Reshaping a minibinder for a Burkholderiales response regulator

The surface covered by the binder was a largely helical patch on a response regulator from Burkholderiales, where hydrophobic side chains lay among acidic ones.

Target sequence: MYDSINFDVFDNKQMTLPRILVVEDNPDSLFLAAEILRTLGYDVDTAESGELALKQLSANPRDILFTDVSLPGMSGIDLARAAHAQYPTLRIIFATGYGDTLTRSLDFAAATIRKPYDLDQLQAALAG

Starting binder, 64 residues: GSLSSLRRLLKALVRQLMPQHPDDGEDYRELAEAVDRAENYEDIRPLIREAIMFYLAFRRRAAQ

Modelled complex:
């Protein structure tokens, strides 16, 4: 029924949309972010900590790591460094309530979205 | 998190997506009331989807 010419009915798992891992320790914020992204058509997995996120990345590769900076235990910055070292092509997007100075200390490129973010900012970061 | 925190986050999202035209204001109010009545994450999930559909429809009109 469906083919590459006609996408009127759409299974996003068959598209080239990025596969996203969302990392956020607050379960309500994690749920909201994941559902927004899934509704936009992305293949989304979730983790409530940086430690769990690294374990999940090793088991199921992703295209985008979308993480809070402020995580208990392993911070989002520490997570990003570890993930980049192991997966250099992984795109990293931070969600932060801080200014972007913490993320500017990285020796690799990463995008930053200030929380609370709007959908235009989110989609622009994901398109990058 | 409690469900009240999720309701607050979702209502903030819906307000951000609120069309500036009066014709869409009734749909916003109905969605916000449905958010207030939600009792669990499963009640909330379709409301998030509806809010995103409002956003996508609005963006399509604004692009013309």
């Amino acid at each position: 029924m469906y083919d590459s010419i006609n996408f009127d009915v759409f299974d996003n798992k068959q598209m080239t949309l990025p596969r996203i891992l969302v990392v956020e320790d607050n379960p309500d914020s994690l749920f909201l972010a994941a559902e927004i992204l899934r509704t936009l058509g992305y293949d989304v997995d979730t983790a409530e900590s940086g430690e769990l996120a690294l374990k999940q990345l090793s088991a199921n590769p992703r295209d985008i790591l979308f993480t809070d900076v402020s995580l208990p235990g392993m911070s989002g910055i520490d997570l990003a460094r570890a993930a980049h070292a192991q997966y250099p092509t992984l795109r990293i997007i931070f969600a932060t309530g801080y200014g972007d100075t913490l993320t500017r200390s990285l020796d690799f490129a990463a995008a930053t979205i200030r929380k609370p973010y709007d959908l235009d900012q989110l989609q622009a970061a994901l398109a990058g | 998190g409690s469900l009240s925190s999720l309701r607050r986050l979702l209502k903030a999202l819906v307000r951000q997506l609120m069309p500036q035209h009066p014709d869409d204001g009734e749909d916003y109010r109905e969605l916000a009331e449905a958010v207030d009545r939600a009792e669990n994450y499963e009640d909330i999930r379709p409301l998030i989807r509806e809010a995103i559909m409002f956003y996508l429809a609005f963006r399509r009109r604004a692009a013309q």

The binder's first and third helices lay across the target's Phe31, Leu32, Ile36, Thr39, Leu40 and Leu119, and reached its Asp28, Glu35, Asp118 and Asp120. Every structure and every shift in binding came from computation, and none from experiment. Each mutant carried swaps in the binder and was compared with the template, meaning the best design up to that point.

1. Carrying isoleucine 48 to histidine and isoleucine 52 to asparagine, the binder was predicted to be severely impaired relative to the template. Between them, the isoleucines had covered the target's hydrophobic strip from Phe31 to Leu119, and the mutant could not be placed reliably. Polar groups probably suited that strip poorly.

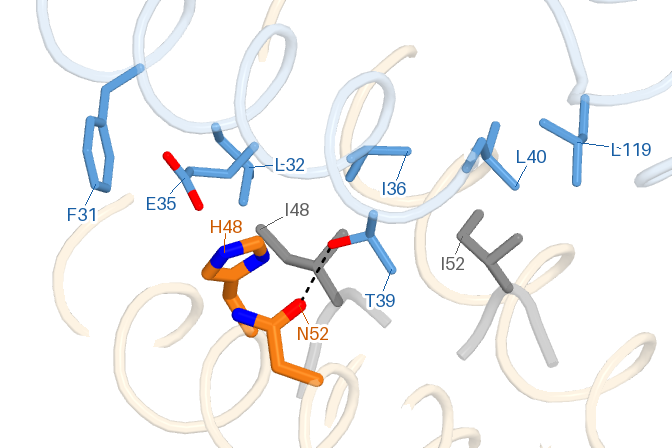
Isoleucine 48 to histidine and isoleucine 52 to asparagine near target Phe31, Ile36 and Leu119, with old side chains gray, new ones orange and target residues blue. The close-ups each come from a single predicted structure, whose polar contacts are dashed; the text follows the consensus of the predictions, so the two can differ.

2. With leucine 13 to glutamate and leucine 17 to asparagine, the modelled hold on the target was looser than the template's. Both leucines had rested against target Leu119, and Leu13 against target Ile36 too. Their replacements only grazed this region, suggesting that it needed a nonpolar cover.

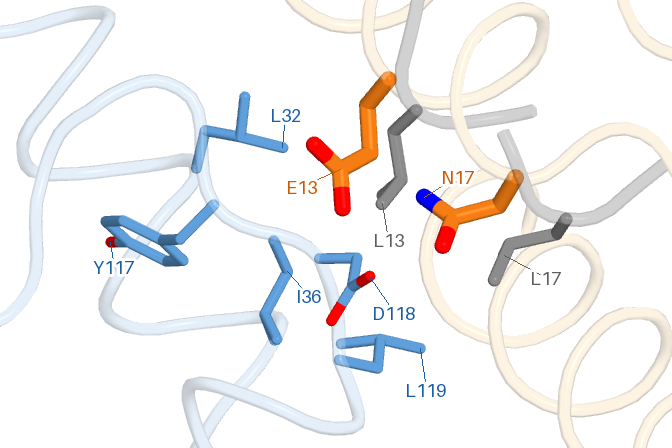
Leucine 13 to glutamate and leucine 17 to asparagine, near target Ile36, Tyr117 and Leu119.

3. The mutant with leucine 3 to isoleucine and serine 5 to glycine was expected to bind more avidly than the template, and took its place. Position 3 still had no steady contact, and position 5 still only brushed target Asp28. However, the backbone of binder Leu6 gained a hydrogen bond to Asp28, perhaps because the start of the helix had adjusted.

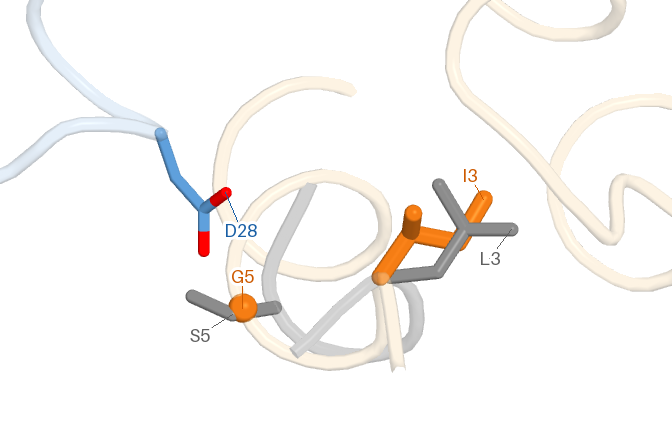
Serine 5 to glycine and leucine 3 to isoleucine, with target Asp28.

4. Carrying isoleucine 44 to tryptophan and arginine 49 to glutamine, the binder fell behind the template in predicted binding. Despite its size, tryptophan only skimmed target Phe31, as isoleucine had. Glutamine stayed against target Thr39 but, being neutral, lost the salt bridge to target Glu35, a plausible reason for the decline.

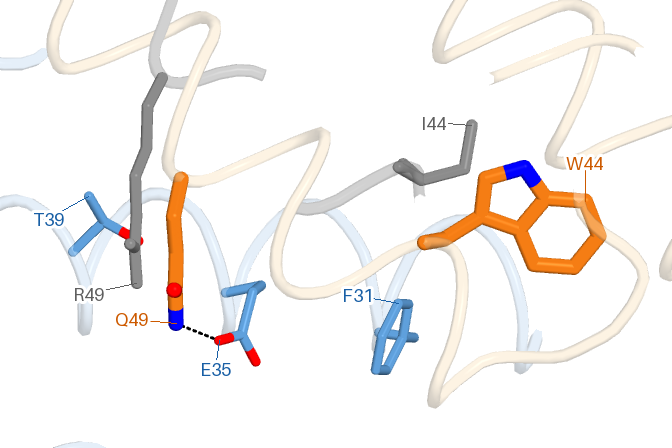
Arginine 49 to glutamine and isoleucine 44 to tryptophan, with target Phe31, Glu35 and Thr39.

5. Judged against the template, isoleucine 52 to leucine with leucine 56 to asparagine gave a far looser computed hold. Binder Ile52 had nestled among target Ile36, Thr39, Leu40 and Leu119, with binder Leu56 also covering Leu40. No dependable binding arrangement emerged, which could have reflected the altered branching, the polar amide or both.

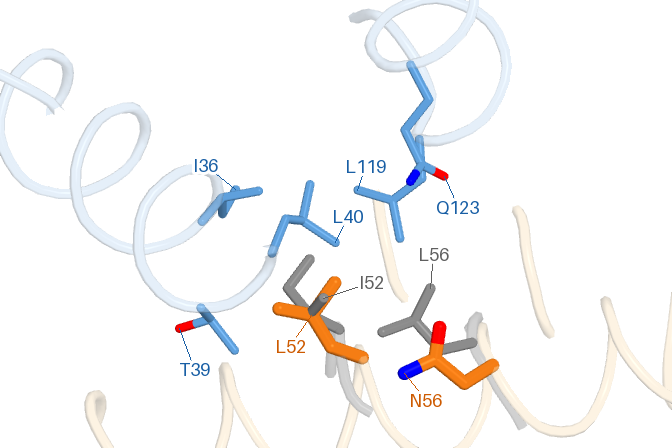
Isoleucine 52 to leucine and leucine 56 to asparagine, near target Ile36, Thr39 and Leu40.

6. The mutant with leucine 6 to alanine and leucine 10 to valine was predicted to bind about as well as the template, and was not kept. Alanine lost target Phe31 but retained the backbone hydrogen bond to target Asp28, while position 10 remained marginal. Binder Ile44 came against Phe31, possibly compensating.

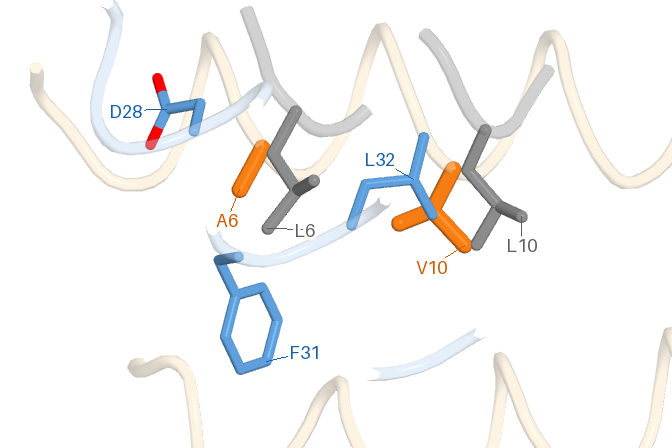
Leucine 6 to alanine and leucine 10 to valine, with target Asp28, Phe31 and Leu32.

7. Carrying proline 19 to glycine and arginine 59 to lysine, the binder improved on the template in predicted binding, and both swaps went forward. Lysine preserved arginine's salt bridge to target Asp120, and position 19, in the first helix, had no lasting contact either way. The contacts did not explain the gain.

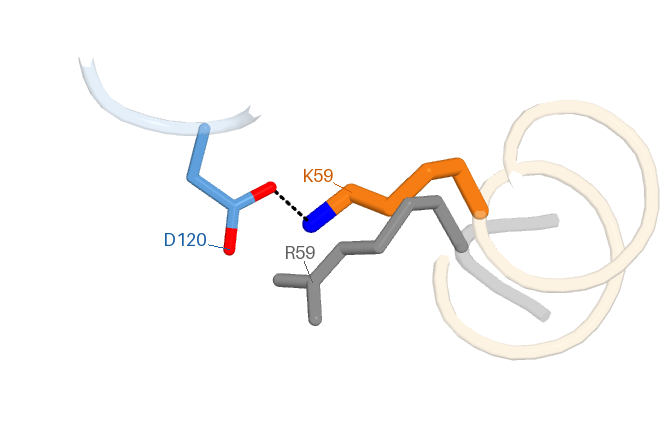
Arginine 59 to lysine, beside target Asp120.

8. With leucine 17 to glutamine and tyrosine 41 to glutamate, the modelled grip was much looser than the template's. The new side chains still lay against target Leu119 and Phe31, respectively, but tyrosine's hydrogen bond to target Asp28 was gone. Replacing a donor with a negative charge near that acid may have been costly, as may the polarity at position 17.

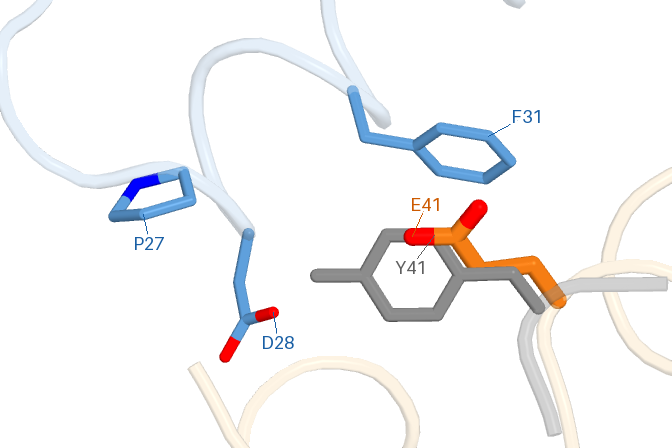
Tyrosine 41 to glutamate, with target Pro27, Asp28 and Phe31.

9. The mutant with glycine 5 to lysine and isoleucine 48 to leucine was expected to bind far less avidly than the template. Position 48 lost target Phe31, hinting that shape mattered there as well as hydrophobicity. Meanwhile, lysine met target Asn26 and the backbone bond from binder Leu6 to target Asp28 disappeared, so either swap could have been responsible.

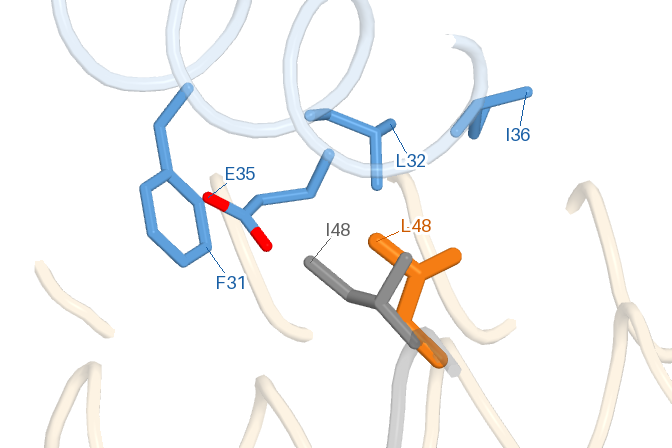
Isoleucine 48 to leucine, among target Phe31, Leu32, Glu35 and Ile36.

10. Carrying glutamine 16 to tryptophan and isoleucine 52 to tryptophan, the binder was greatly impaired in computed binding compared with the template. Glutamine had hydrogen-bonded to the backbone of target Tyr117, and isoleucine had fitted between target Ile36 and Leu40. The mutant found no convincing position, perhaps because tryptophan was too bulky for that space.

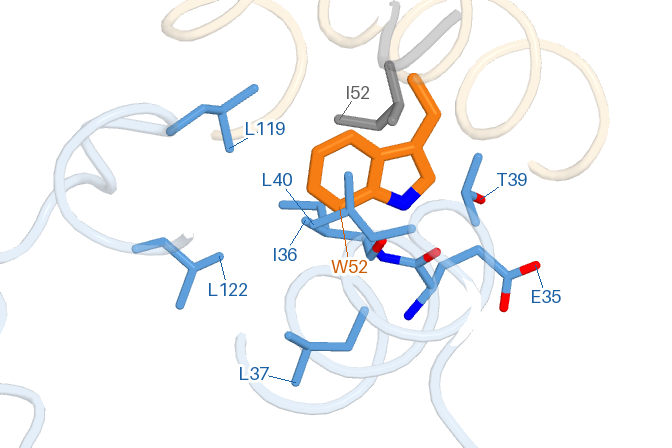
Isoleucine 52 to tryptophan, with the mutant overlaid on the template's pose, near target Ile36, Thr39, Leu40 and Leu119.

11. Judged against the template, leucine 9 to valine with leucine 17 to lysine gave a much weaker predicted hold. The binder shifted, and position 9 traded target Asp28 and Ser29 for Leu32. Position 17 left target Leu119 and found no steady partner, consistent with a charged group avoiding a hydrophobic neighbour.

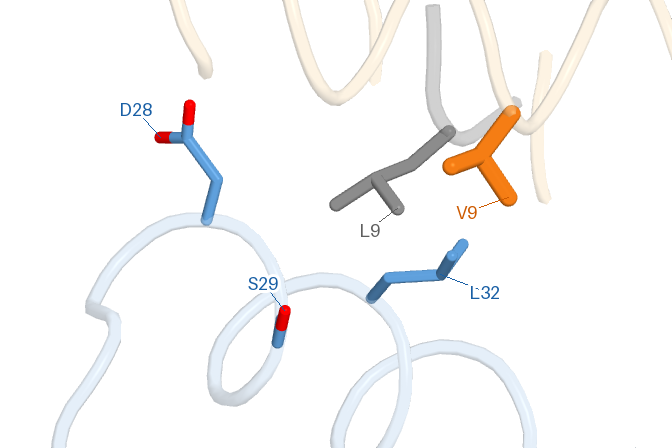
Leucine 9 to valine, with target Asp28, Ser29 and Leu32.

12. The mutant with arginine 49 to methionine and lysine 59 to arginine was predicted to bind much less avidly than the template. Position 59 returned to its original residue and still paired with target Asp120. Methionine kept touching target Thr39 but could not form the salt bridge to target Glu35, which probably contributed.

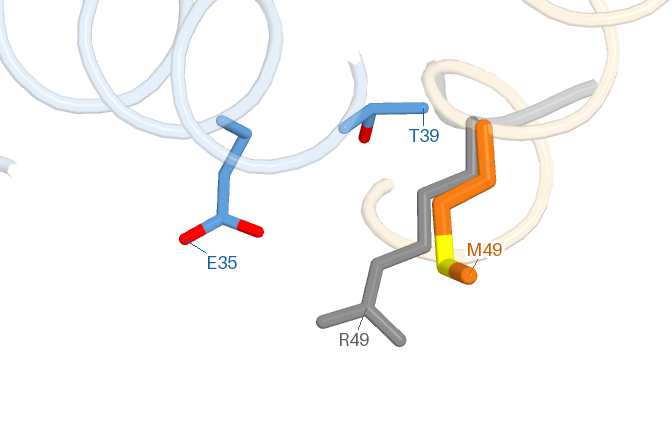
Arginine 49 to methionine, beside target Glu35 and Thr39.

13. Carrying leucine 13 to glutamine and isoleucine 44 to methionine, the binder dropped far below the template in modelled binding. Position 44 stayed peripheral. Glutamine reached target Ile36 and hydrogen-bonded to the backbone of target Tyr117, but gave up leucine's contact with target Leu119. The new bond apparently did not repay the lost hydrophobic cover.

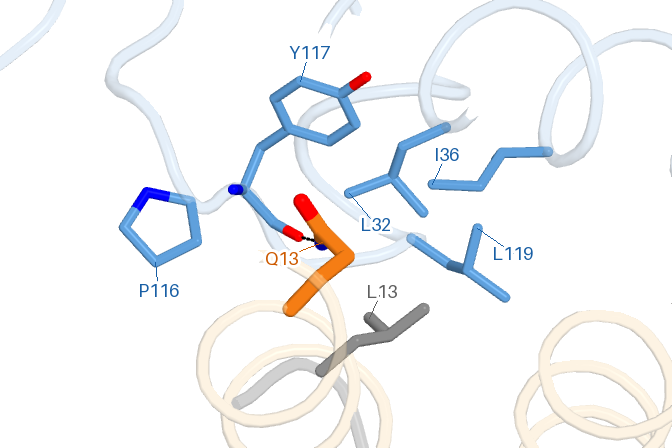
Leucine 13 to glutamine, near target Ile36, Tyr117 and Leu119.

14. With isoleucine 44 to leucine and isoleucine 52 to valine, the computed hold was firmer than the template's, and this mutant became the template. Valine, branched like isoleucine but smaller, kept target Ile36, Thr39 and Leu40 while releasing Leu119. Position 44 made no steady contact. Binder Leu6 gained target Leu32 and binder Gln16 gained target Asp118, so the pair of swaps may have let the helices settle better.

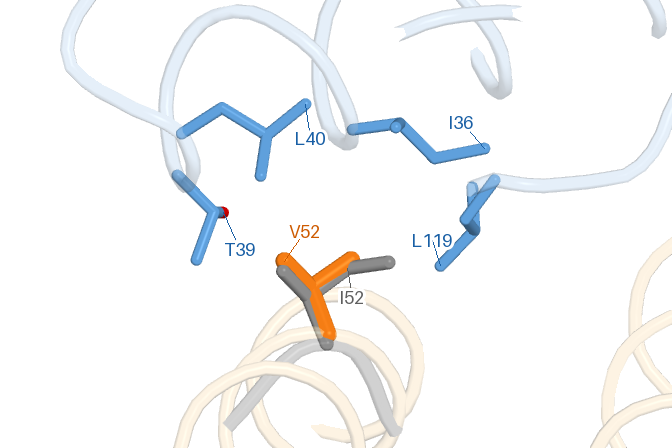
Isoleucine 52 to valine, among target Ile36, Thr39, Leu40 and Leu119.

15. The mutant with methionine 53 to isoleucine and leucine 56 to asparagine was expected to bind far less avidly than the template. Methionine had leaned on target Thr39 and leucine on target Leu40, and both contacts became glancing. Shorter reach at one position and polarity at the other probably uncovered this end of the strip.

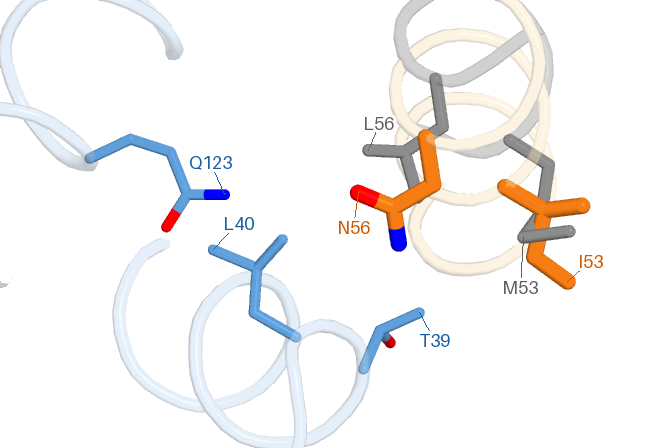
Leucine 56 to asparagine and methionine 53 to isoleucine, with target Thr39, Leu40 and Gln123.

16. Carrying leucine 17 to tyrosine and arginine 49 to lysine, the binder was predicted to be heavily impaired relative to the template. Tyrosine kept target Leu119 and hydrogen-bonded to the backbone of target Tyr117, but binder Gln16 and Gln20 lost target Asp118. Lysine failed to keep the salt bridge to target Glu35, suggesting that it took arginine's reach as well as its charge.

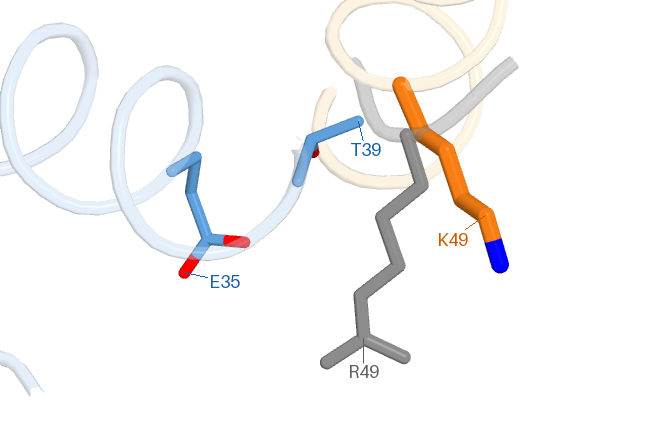
Arginine 49 to lysine, beside target Glu35 and Thr39.

17. Judged against the template, leucine 10 to glutamine with isoleucine 48 to tyrosine gave a far looser modelled hold. Isoleucine had sat against target Phe31, Leu32 and Glu35, whereas leucine had only brushed Leu32. The mutant's placement was uncertain; tyrosine may have crowded the interface, or glutamine unsettled the binder's own fold.

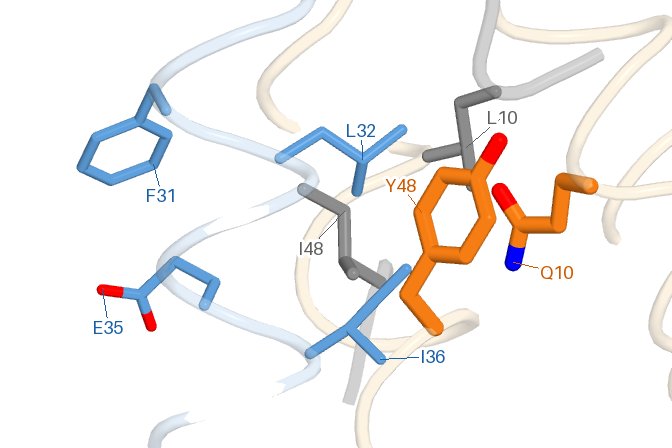
Isoleucine 48 to tyrosine and leucine 10 to glutamine, near target Phe31, Leu32 and Glu35.

18. The mutant with glycine 5 to lysine and leucine 6 to methionine was predicted to bind much less avidly than the template. Methionine retained leucine's partners, and lysine merely skirted target Asn26 and Asp28. Further along, binder Leu9 lost target Ser29 and binder Leu17 lost target Leu119, so the swaps may have disturbed the seating of the first helix.

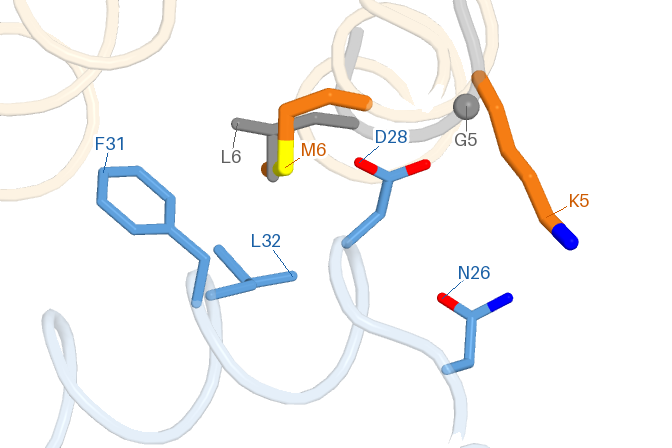
Leucine 6 to methionine and glycine 5 to lysine, with target Asn26, Asp28, Phe31 and Leu32.

The best design overall was mutant 14, with a confidently modelled interface and far better predicted binding than the start. It combined leucine 3 to isoleucine, serine 5 to glycine, proline 19 to glycine, isoleucine 44 to leucine, isoleucine 52 to valine and arginine 59 to lysine.

Final sequence: GSISGLRRLLKALVRQLMGQHPDDGEDYRELAEAVDRAENYEDLRPLIREAVMFYLAFKRRAAQ

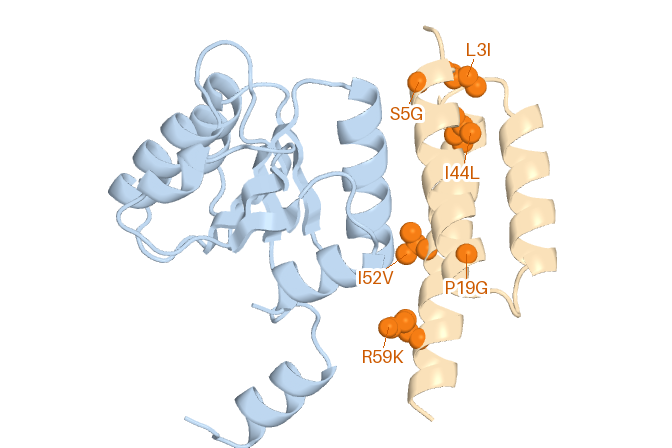
The whole final complex, with the target pale blue, the binder pale orange and side chains differing from the start as orange spheres.

So what did this target want? Because the swaps came in pairs, the lessons for single positions remained inferences. The predictions favored compact, beta-branched side chains at the centre: isoleucine at binder position 48, over target Phe31 and Leu32, and valine or isoleucine at 52, over target Ile36, Thr39 and Leu40. Around these, they favored leucines at 13 and 17 against target Leu119, with methionine at 53 and leucine at 56 covering target Thr39 and Leu40.

For the target's acids, the favored designs kept tyrosine at 41 for Asp28, arginine at 49 for Glu35 and a positive residue at 59, ultimately lysine, for Asp120. Binder Arg45 and Tyr55 also engaged those acids but were never varied. The predictions went against mutants with polar or bulky aromatic residues at 48 and 52, polar residues at 13, 17 or 56, an acid at 41, lysine at 5, or any of the replacements tried for binder Arg49.